A tryptophan on a loop between two helices is the most distinctive residue of this site on a type VII secretion target from Micromonosporaceae. Beyond it, the helices present a long, largely hydrophobic surface with polar and charged residues along its edges. The binder is a 93-residue minibinder of three helices. All structures and binding effects described here are computed, and it would take experiments to confirm them.

Target sequence: MTLKAAIDALHTDATTWDETSGVLSRAAEEANALTLTEGQLSWASRPTGLLDTYAEIQAKVGALLAQGAQTHAELARTLDQVATAYERDDEQAAARLGGVWDVRD

Starting design: SRNLILILRILISALEVFRQLVQGMADDDNDDALEALAEALSDYIDKLKDMLDEAEDGDADDPDILEDLAKVLLDLLRKIRDKAADADDDDDD

Predicted complex (target, then binder):
Amino acid sequence: MTLKAAIDALHTDATTWDETSGVLSRAAEEANALTLTEGQLSWASRPTGLLDTYAEIQAKVGALLAQGAQTHAELARTLDQVATAYERDDEQAAARLGGVWDVRD
Amino acid sequence: SRNLILILRILISALEVFRQLVQGMADDDNDDALEALAEALSDYIDKLKDMLDEAEDGDADDPDILEDLAKVLLDLLRKIRDKAADADDDDDD
Repeated sequence: MTLKAAIDALHTDATTWDETSGVLSRAAEEANALTLTEGQLSWASRPTGLLDTYAEIQAKVGALLAQGAQTHAELARTLDQVATAYERDDEQAAARLGGVWDVRD
Repeated sequence: SRNLILILRILISALEVFRQLVQGMADDDNDDALEALAEALSDYIDKLKDMLDEAEDGDADDPDILEDLAKVLLDLLRKIRDKAADADDDDDD
């Protein structure tokens, strides 16, 4: 595997994780909007705790999706930073070797 | 991650409580729509348990698993709301 191929793979992985982060973030927003109230559930007003249990489930779903989105966005940034650092180091090394105009007198 | 696994375990436990409440209401009211919701919740709980087992086996970082989990959880919430509306269709207006 070449250095360029490894760097390209890191950028591809970062793009995948950033796209997954976007999917999870939109899913979290949608989950938080799926609120259930007593007016929507006349049959639910009888059992103590049904609406409270649903609200807890909804909140946990939203939190799990949002946390997953944040974690994957952070990993995507880390992968891109690593790939960029490798690109910079490789360009600096190539520039030093390519700048041999002062060597051949 | 371990934190996401813990949250999923707690979520599954809360869903089992919710399913039992819905099942009890379905039995008390002899309501086919609530019975169908309880069956759907059981299916979702089983699916989430399978996904939890895969995550605990060491691949919780797989982006495809997390996207599939997100789809399952959203579909679950939508089904609860849709079936709740169906169970309310017996109004005498």

In the starting model, the binder's first helix runs along target L64, K60, I57 and L50. Its third helix stretches from target T20 past E30 and L34 to the loop tryptophan, W43, which is also touched by binder M25 on the first helix and binder L34 on the second. Each variant is made from the best design so far and compared with it.

## Variant 1: L21H and D88S

Together, L21H and D88S are predicted to weaken binding. Before the edits, binder L21 on the first helix packs against target L50, and binder D88 at the end of the third helix forms a hydrogen bond with target S42. The variant cannot be placed on the target with confidence, so its new contacts are unknown. A polar histidine may be a poor neighbour for leucine, and serine may be too short to keep the hydrogen bond, but the effects cannot be separated. The starting design stays.

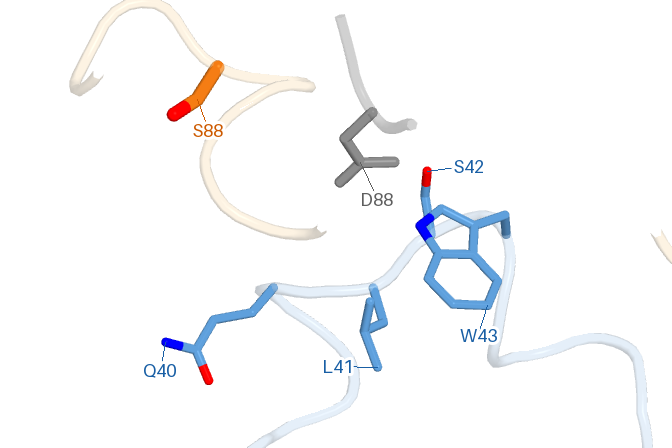
D88S near target Q40, L41, S42 and W43, with the variant laid onto the earlier design's pose, the old side chain in gray, the new one in orange and target residues in blue. These views use one predicted model apiece and draw its polar contacts as dashes; the description keeps to bonds found in a majority of the models.

## Variant 2: L74V and R81K

With L74V and R81K, both on the third helix, predicted affinity is higher. Binder L74 lies against target A27, E30 and A31, and the shorter valine keeps A27 and E30 while losing A31. Lysine at binder position 81 preserves the arginine's packing on target L34 and adds a hydrogen bond to the backbone of target T35. Binder D88 also comes to pack against target S42.

Loops often leave backbone carbonyls free to accept a hydrogen bond from a lysine, so the new bond is a plausible source of the gain. The valine could contribute too, and both edits are carried forward.

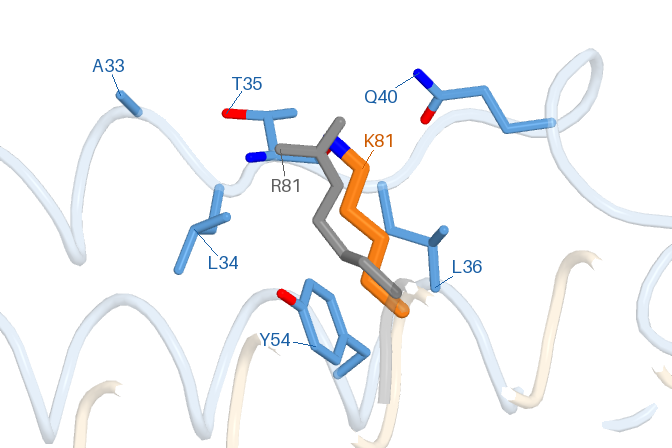
R81K beside target A33, L34, T35, L36, Q40 and Y54.

## Variant 3: R78F

R78F, on the third helix, is expected to hurt. The binder's arginine forms a salt bridge with target E30, whereas phenylalanine gives that up and rests against target L34. Since this is a lone edit, it suggests that pairing with the acidic edge of the site is worth more than extra hydrophobic contact here. R78 is retained.

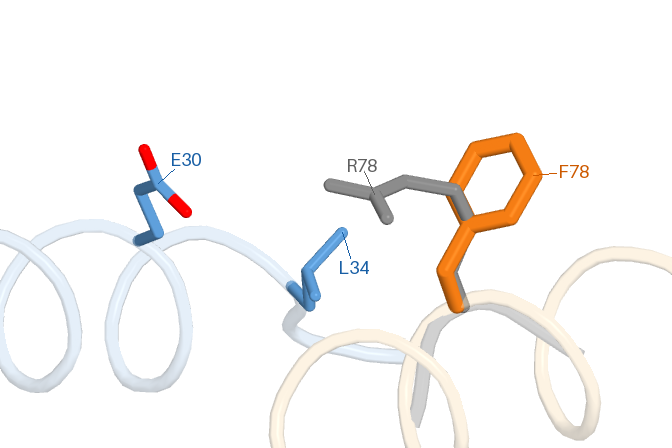
R78F next to target E30 and L34.

## Variant 4: I7T

The single edit I7T is predicted to strengthen binding greatly. Binder position 7, early in the first helix, packs against target L64 as either isoleucine or threonine. The differences lie elsewhere: binder A14 now reaches target I57 and binder A70 reaches target L65, while binder L4 loses contact with target Q67 and G68.

Threonine keeps the branched shape of isoleucine but is smaller and more polar. The reduced bulk may let the helices settle differently, bringing the two alanines against the hydrophobic surface, although the contacts at position 7 do not themselves explain so large an effect. This variant becomes the best design so far.

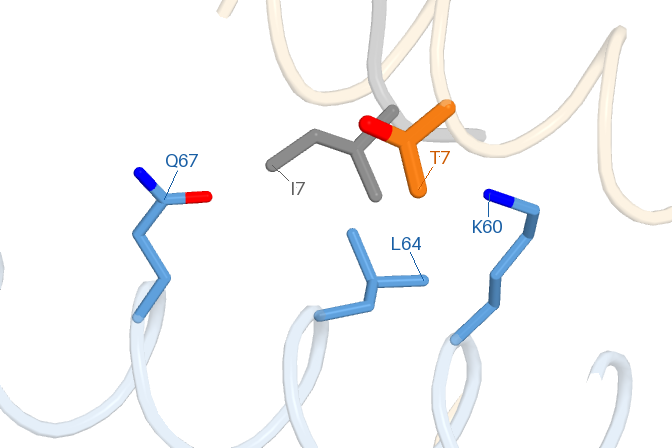
I7T near target K60, L64 and Q67.

## Variant 5: L4I and P63T

The variant combining L4I and P63T ranks better. On the first helix, binder L4 packs against target L64, which the isoleucine only grazes. At the start of the third helix, binder P63 sits against target T16 and T20. Threonine keeps T20, leaves T16, and both packs against and hydrogen bonds to target H72. Nearby, binder L66 trades target H72 for L64, and binder E67 loses its contact with target V23.

Threonine offers the histidine a hydroxyl group that proline lacks. That is an attractive explanation, but neither edit is tested alone, and both are kept.

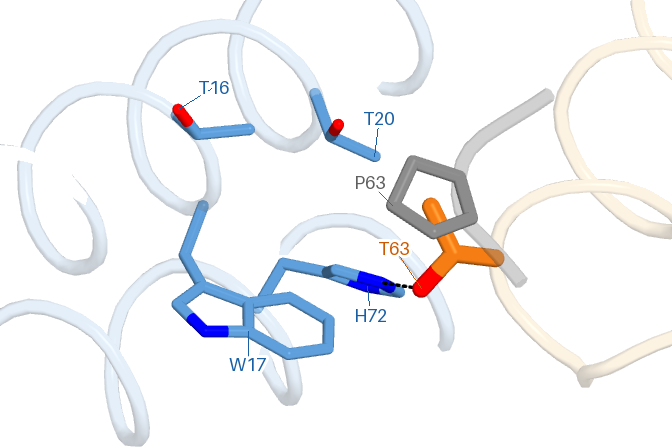
P63T among target T16, W17, T20 and H72.

## Variant 6: D62S

D62S is predicted to diminish binding. Neither aspartate nor serine makes a steady target contact from this position at the start of the binder's third helix, yet the interface shifts. Binder N3 loses a hydrogen bond to target Q67, and binder L11 and A14 lose target K60 and I57, respectively. The gains include a salt bridge between binder D29 and target R46.

The cause is presumably indirect. An aspartate can stabilize the beginning of a helix through its negative charge, and may help position the neighbouring T63. D62 stays.

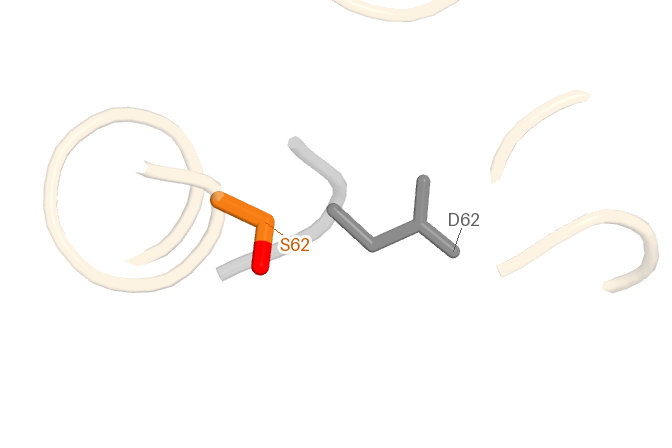
D62S, with no target residue close enough to be drawn.

## Variant 7: D61G

D61G leaves predicted affinity about the same. The position lies in the binder loop leading into the third helix, and neither residue has a lasting contact with the target. Unlike the aspartate next door, this one appears dispensable. With no gain, the edit is not adopted.

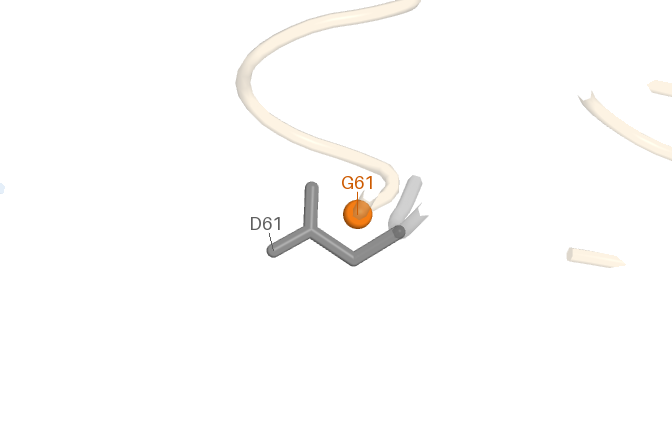
D61G, with no target residue near enough to be shown.

## Variant 8: F18L and T63P

Pairing F18L with T63P is expected to hurt. Binder F18, on the first helix, spans target L50, T53, Y54 and I57, and leucine keeps all but Y54. Restoring proline at binder position 63 removes the hydrogen bond to target H72 and puts the residue against target T16, W17 and T20. Binder N3, L11 and V17 also lose contacts, while M25, L66 and E67 gain some.

Either the lost aromatic packing or the lost hydrogen bond could account for the decline. The result fits a useful role for T63 without proving it, and both edits are dropped.

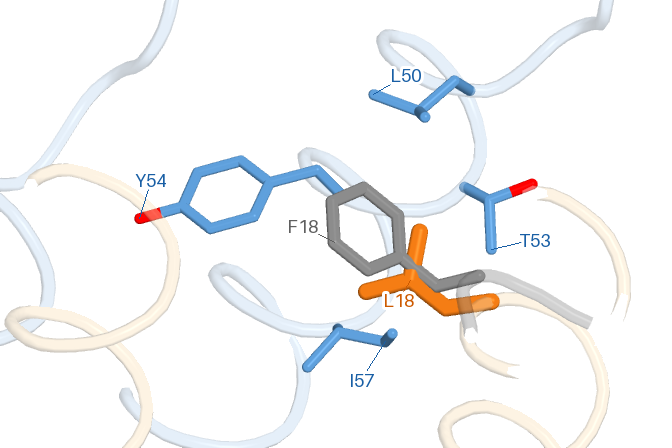
F18L against target L50, T53, Y54 and I57.

## Variant 9: D61G and L66M

D61G and L66M together make little difference to predicted binding. Glycine in the binder loop just brushes target W17. On the third helix, binder L66 packs against target L24 and L64, and methionine keeps L24 but exchanges L64 for H72. As D61G is neutral by itself, methionine seems an acceptable substitute, probably because it is hydrophobic and similar in size to leucine. The best design so far is unchanged.

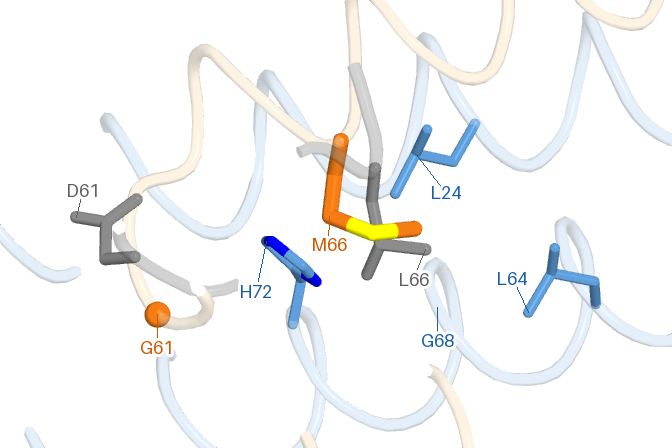
L66M and D61G, with target L24, L64, G68 and H72.

## Variant 10: L21M and D29E

The variant with L21M and D29E, both on the first helix, ranks about the same. Methionine keeps the binder leucine's contacts with target P47 and L50 and extends to G49. Glutamate preserves the aspartate's hydrogen bond to target S45 and also packs against it. Each edit conserves the chemistry of its position, which may be why the pair is tolerated. The added contacts bring no evident benefit, and neither edit is kept.

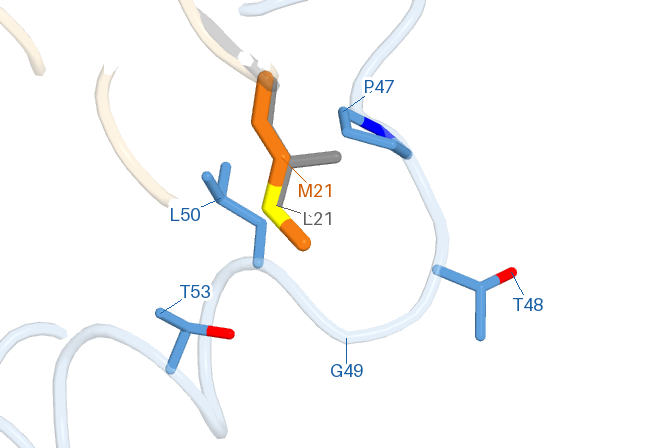
L21M beside target P47, T48, G49, L50 and T53.

## Variant 11: L11I and A70S

L11I with A70S is expected neither to help nor to hurt. Binder L11 on the first helix touches target I57, K60 and V61, and isoleucine loses only I57. On the third helix, serine lies against target L65 just as binder A70 does. Both replacements stay close to the original size, which may be enough to preserve the fit. L11 and A70 remain.

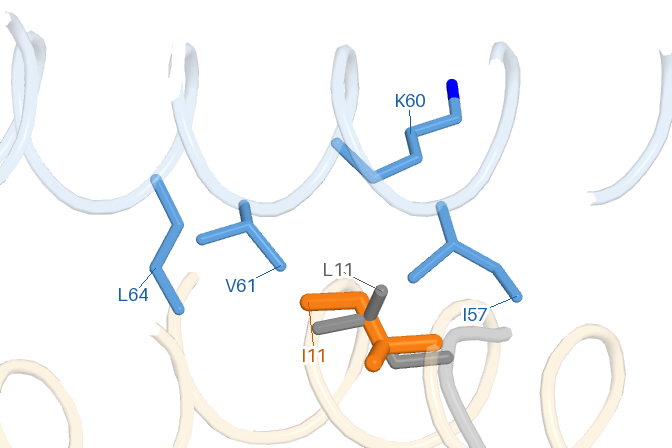
L11I near target I57, K60, V61 and L64.

## Variant 12: D91L

Predicted affinity is essentially unchanged by D91L. The position is in the binder's acidic tail, where neither side chain holds a steady contact with the target. A leucine with nothing to pack against has little to offer, and it is not carried forward.

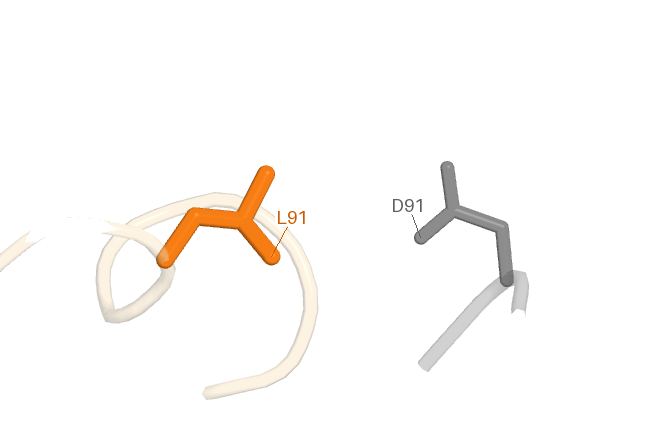
D91L, with the old binder laid onto the new pose and no target residue close enough to be drawn.

## Variant 13: F18Y and L66R

F18Y and L66R together are predicted to weaken binding sharply. Tyrosine at binder position 18 keeps the phenylalanine's contacts with target L50, T53, Y54 and I57. Arginine at binder position 66 leaves target L24 and L64 to pack against and hydrogen bond to H72. Binder N3, A14 and V17 lose contacts along the first helix.

Replacing leucine packing with a charged side chain is a likely cost that the new hydrogen bond does not repay. The tyrosine's hydroxyl may also be unwelcome in largely nonpolar surroundings, so the blame remains uncertain. Both edits are discarded.

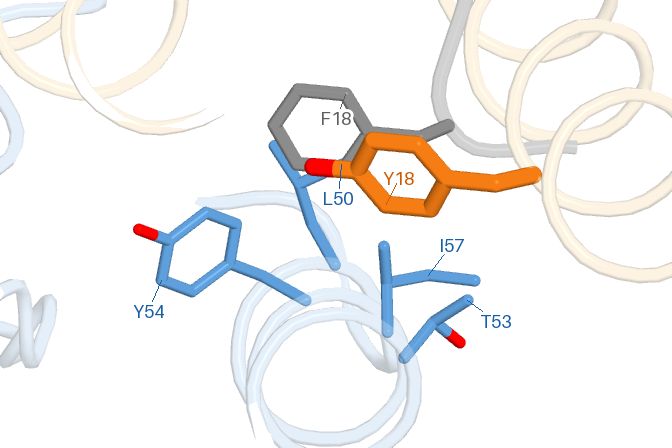
F18Y with target L50, T53, Y54 and I57.

## Variant 14: T63V and A70F

With T63V and A70F, both on the third helix, predicted affinity is much lower. Valine resembles threonine in shape but has no hydroxyl. It loses target T20 and H72, hydrogen bond included, and touches W17 instead. Phenylalanine keeps the binder alanine's contact with target L65 and reaches L24, while binder L66 loses L24.

Since serine is tolerated at position 70, the much larger ring may be crowding its neighbours, though the loss at position 63 could matter as much. T63 and A70 stay.

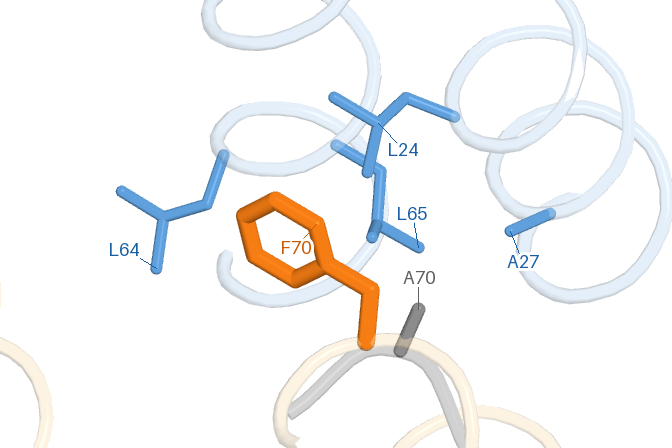
A70F among target L24, A27, L64 and L65.

## Variant 15: L66G and I80R

The variant carrying L66G and I80R ranks far worse. Beforehand, binder L66 packs against target L24 and L64, and binder I80, further along the third helix, rests on target Y54. No reliable pose emerges afterwards, so any explanation rests on chemistry. Glycine removes a hydrophobic side chain and tends to destabilize helices, while arginine brings a charge into a packing position. Either could be disruptive, and neither is kept.

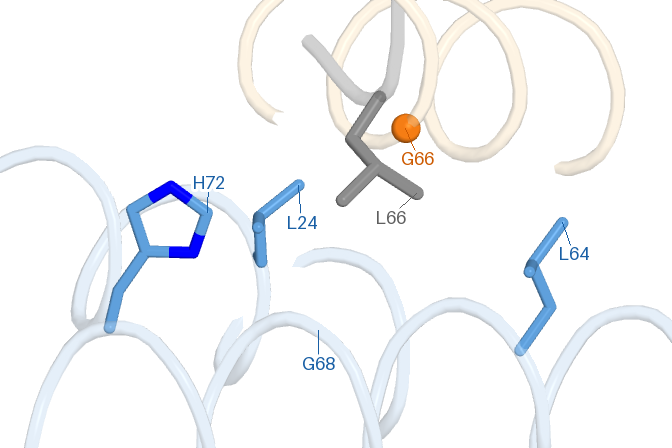
L66G near target L24, L64, G68 and H72, with the variant laid onto the earlier design's pose.

## Variant 16: A14K and D91L

A14K with D91L has no clear effect on predicted binding. Lysine on the first helix keeps the binder alanine's contact with target I57, and packs against target E56 while forming a salt bridge with it. Leucine in the tail again finds no steady partner. Because D91L is neutral alone, the salt bridge appears to add little, perhaps because water competes for these charges. The edits are not adopted.

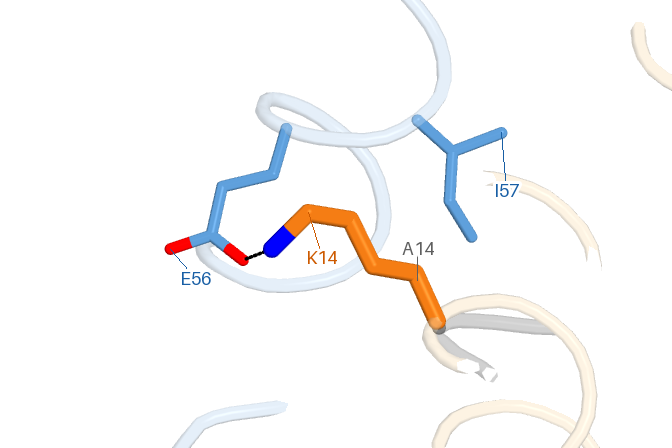
A14K beside target E56 and I57.

## The resulting design

The best design overall is variant 5, which carries L4I, I7T, P63T, L74V and R81K. It ranks far better than the starting design, and its interface is predicted with confidence.

Final design: SRNIILTLRILISALEVFRQLVQGMADDDNDDALEALAEALSDYIDKLKDMLDEAEDGDADDTDILEDLAKVLVDLLRKIKDKAADADDDDDD

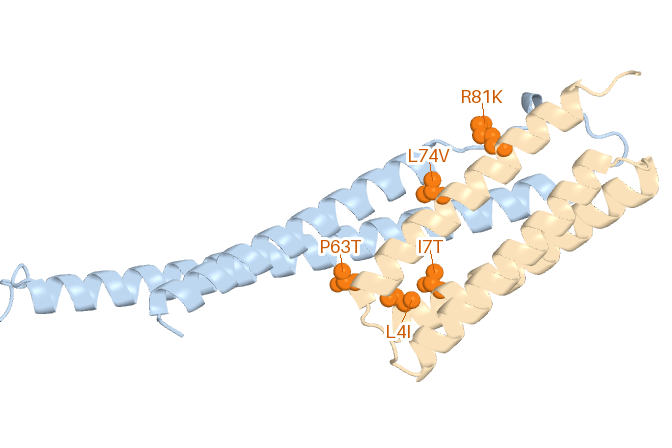
The whole final complex, with the target in pale blue, the binder in pale orange and the side chains that differ from the start as orange spheres.

## What this target wants

The predictions favor a hydrophobic centre with closely fitting side chains. Binder L11, L15, F18, L73, L77 and I80 cover the target helix bearing Y54, I57 and V61, while binder M25, L34, L37 and A84 surround target W43. Many of these are never edited, so their importance is inferred from contacts. Phenylalanine is the best-supported choice at binder position 18, and leucine or methionine suits positions 21 and 66. Smaller residues have a place too: threonine at position 7, facing target L64, gives the one large predicted gain, and position 70 accepts alanine or serine against target L65.

Around the edges, the predictions favor specific polar partners. The clearest is binder R78 for target E30. Binder T63 for target H72, and binder K81 for the backbone of target T35, have support only from combined edits. Binder D62 is worth keeping even without a steady target contact, whereas positions 61 and 91 tolerate the edits tried.

The models argue against trading the R78 salt bridge for an aromatic ring. More tentatively, because the edits come in pairs, they disfavor histidine at binder position 21, arginine at 66 or 80, glycine at 66, bulk at 70 and loss of the hydroxyl at 63. Extra contacts do not reliably raise predicted affinity, and a new hydrogen bond appears most useful when the hydrophobic packing around it is preserved.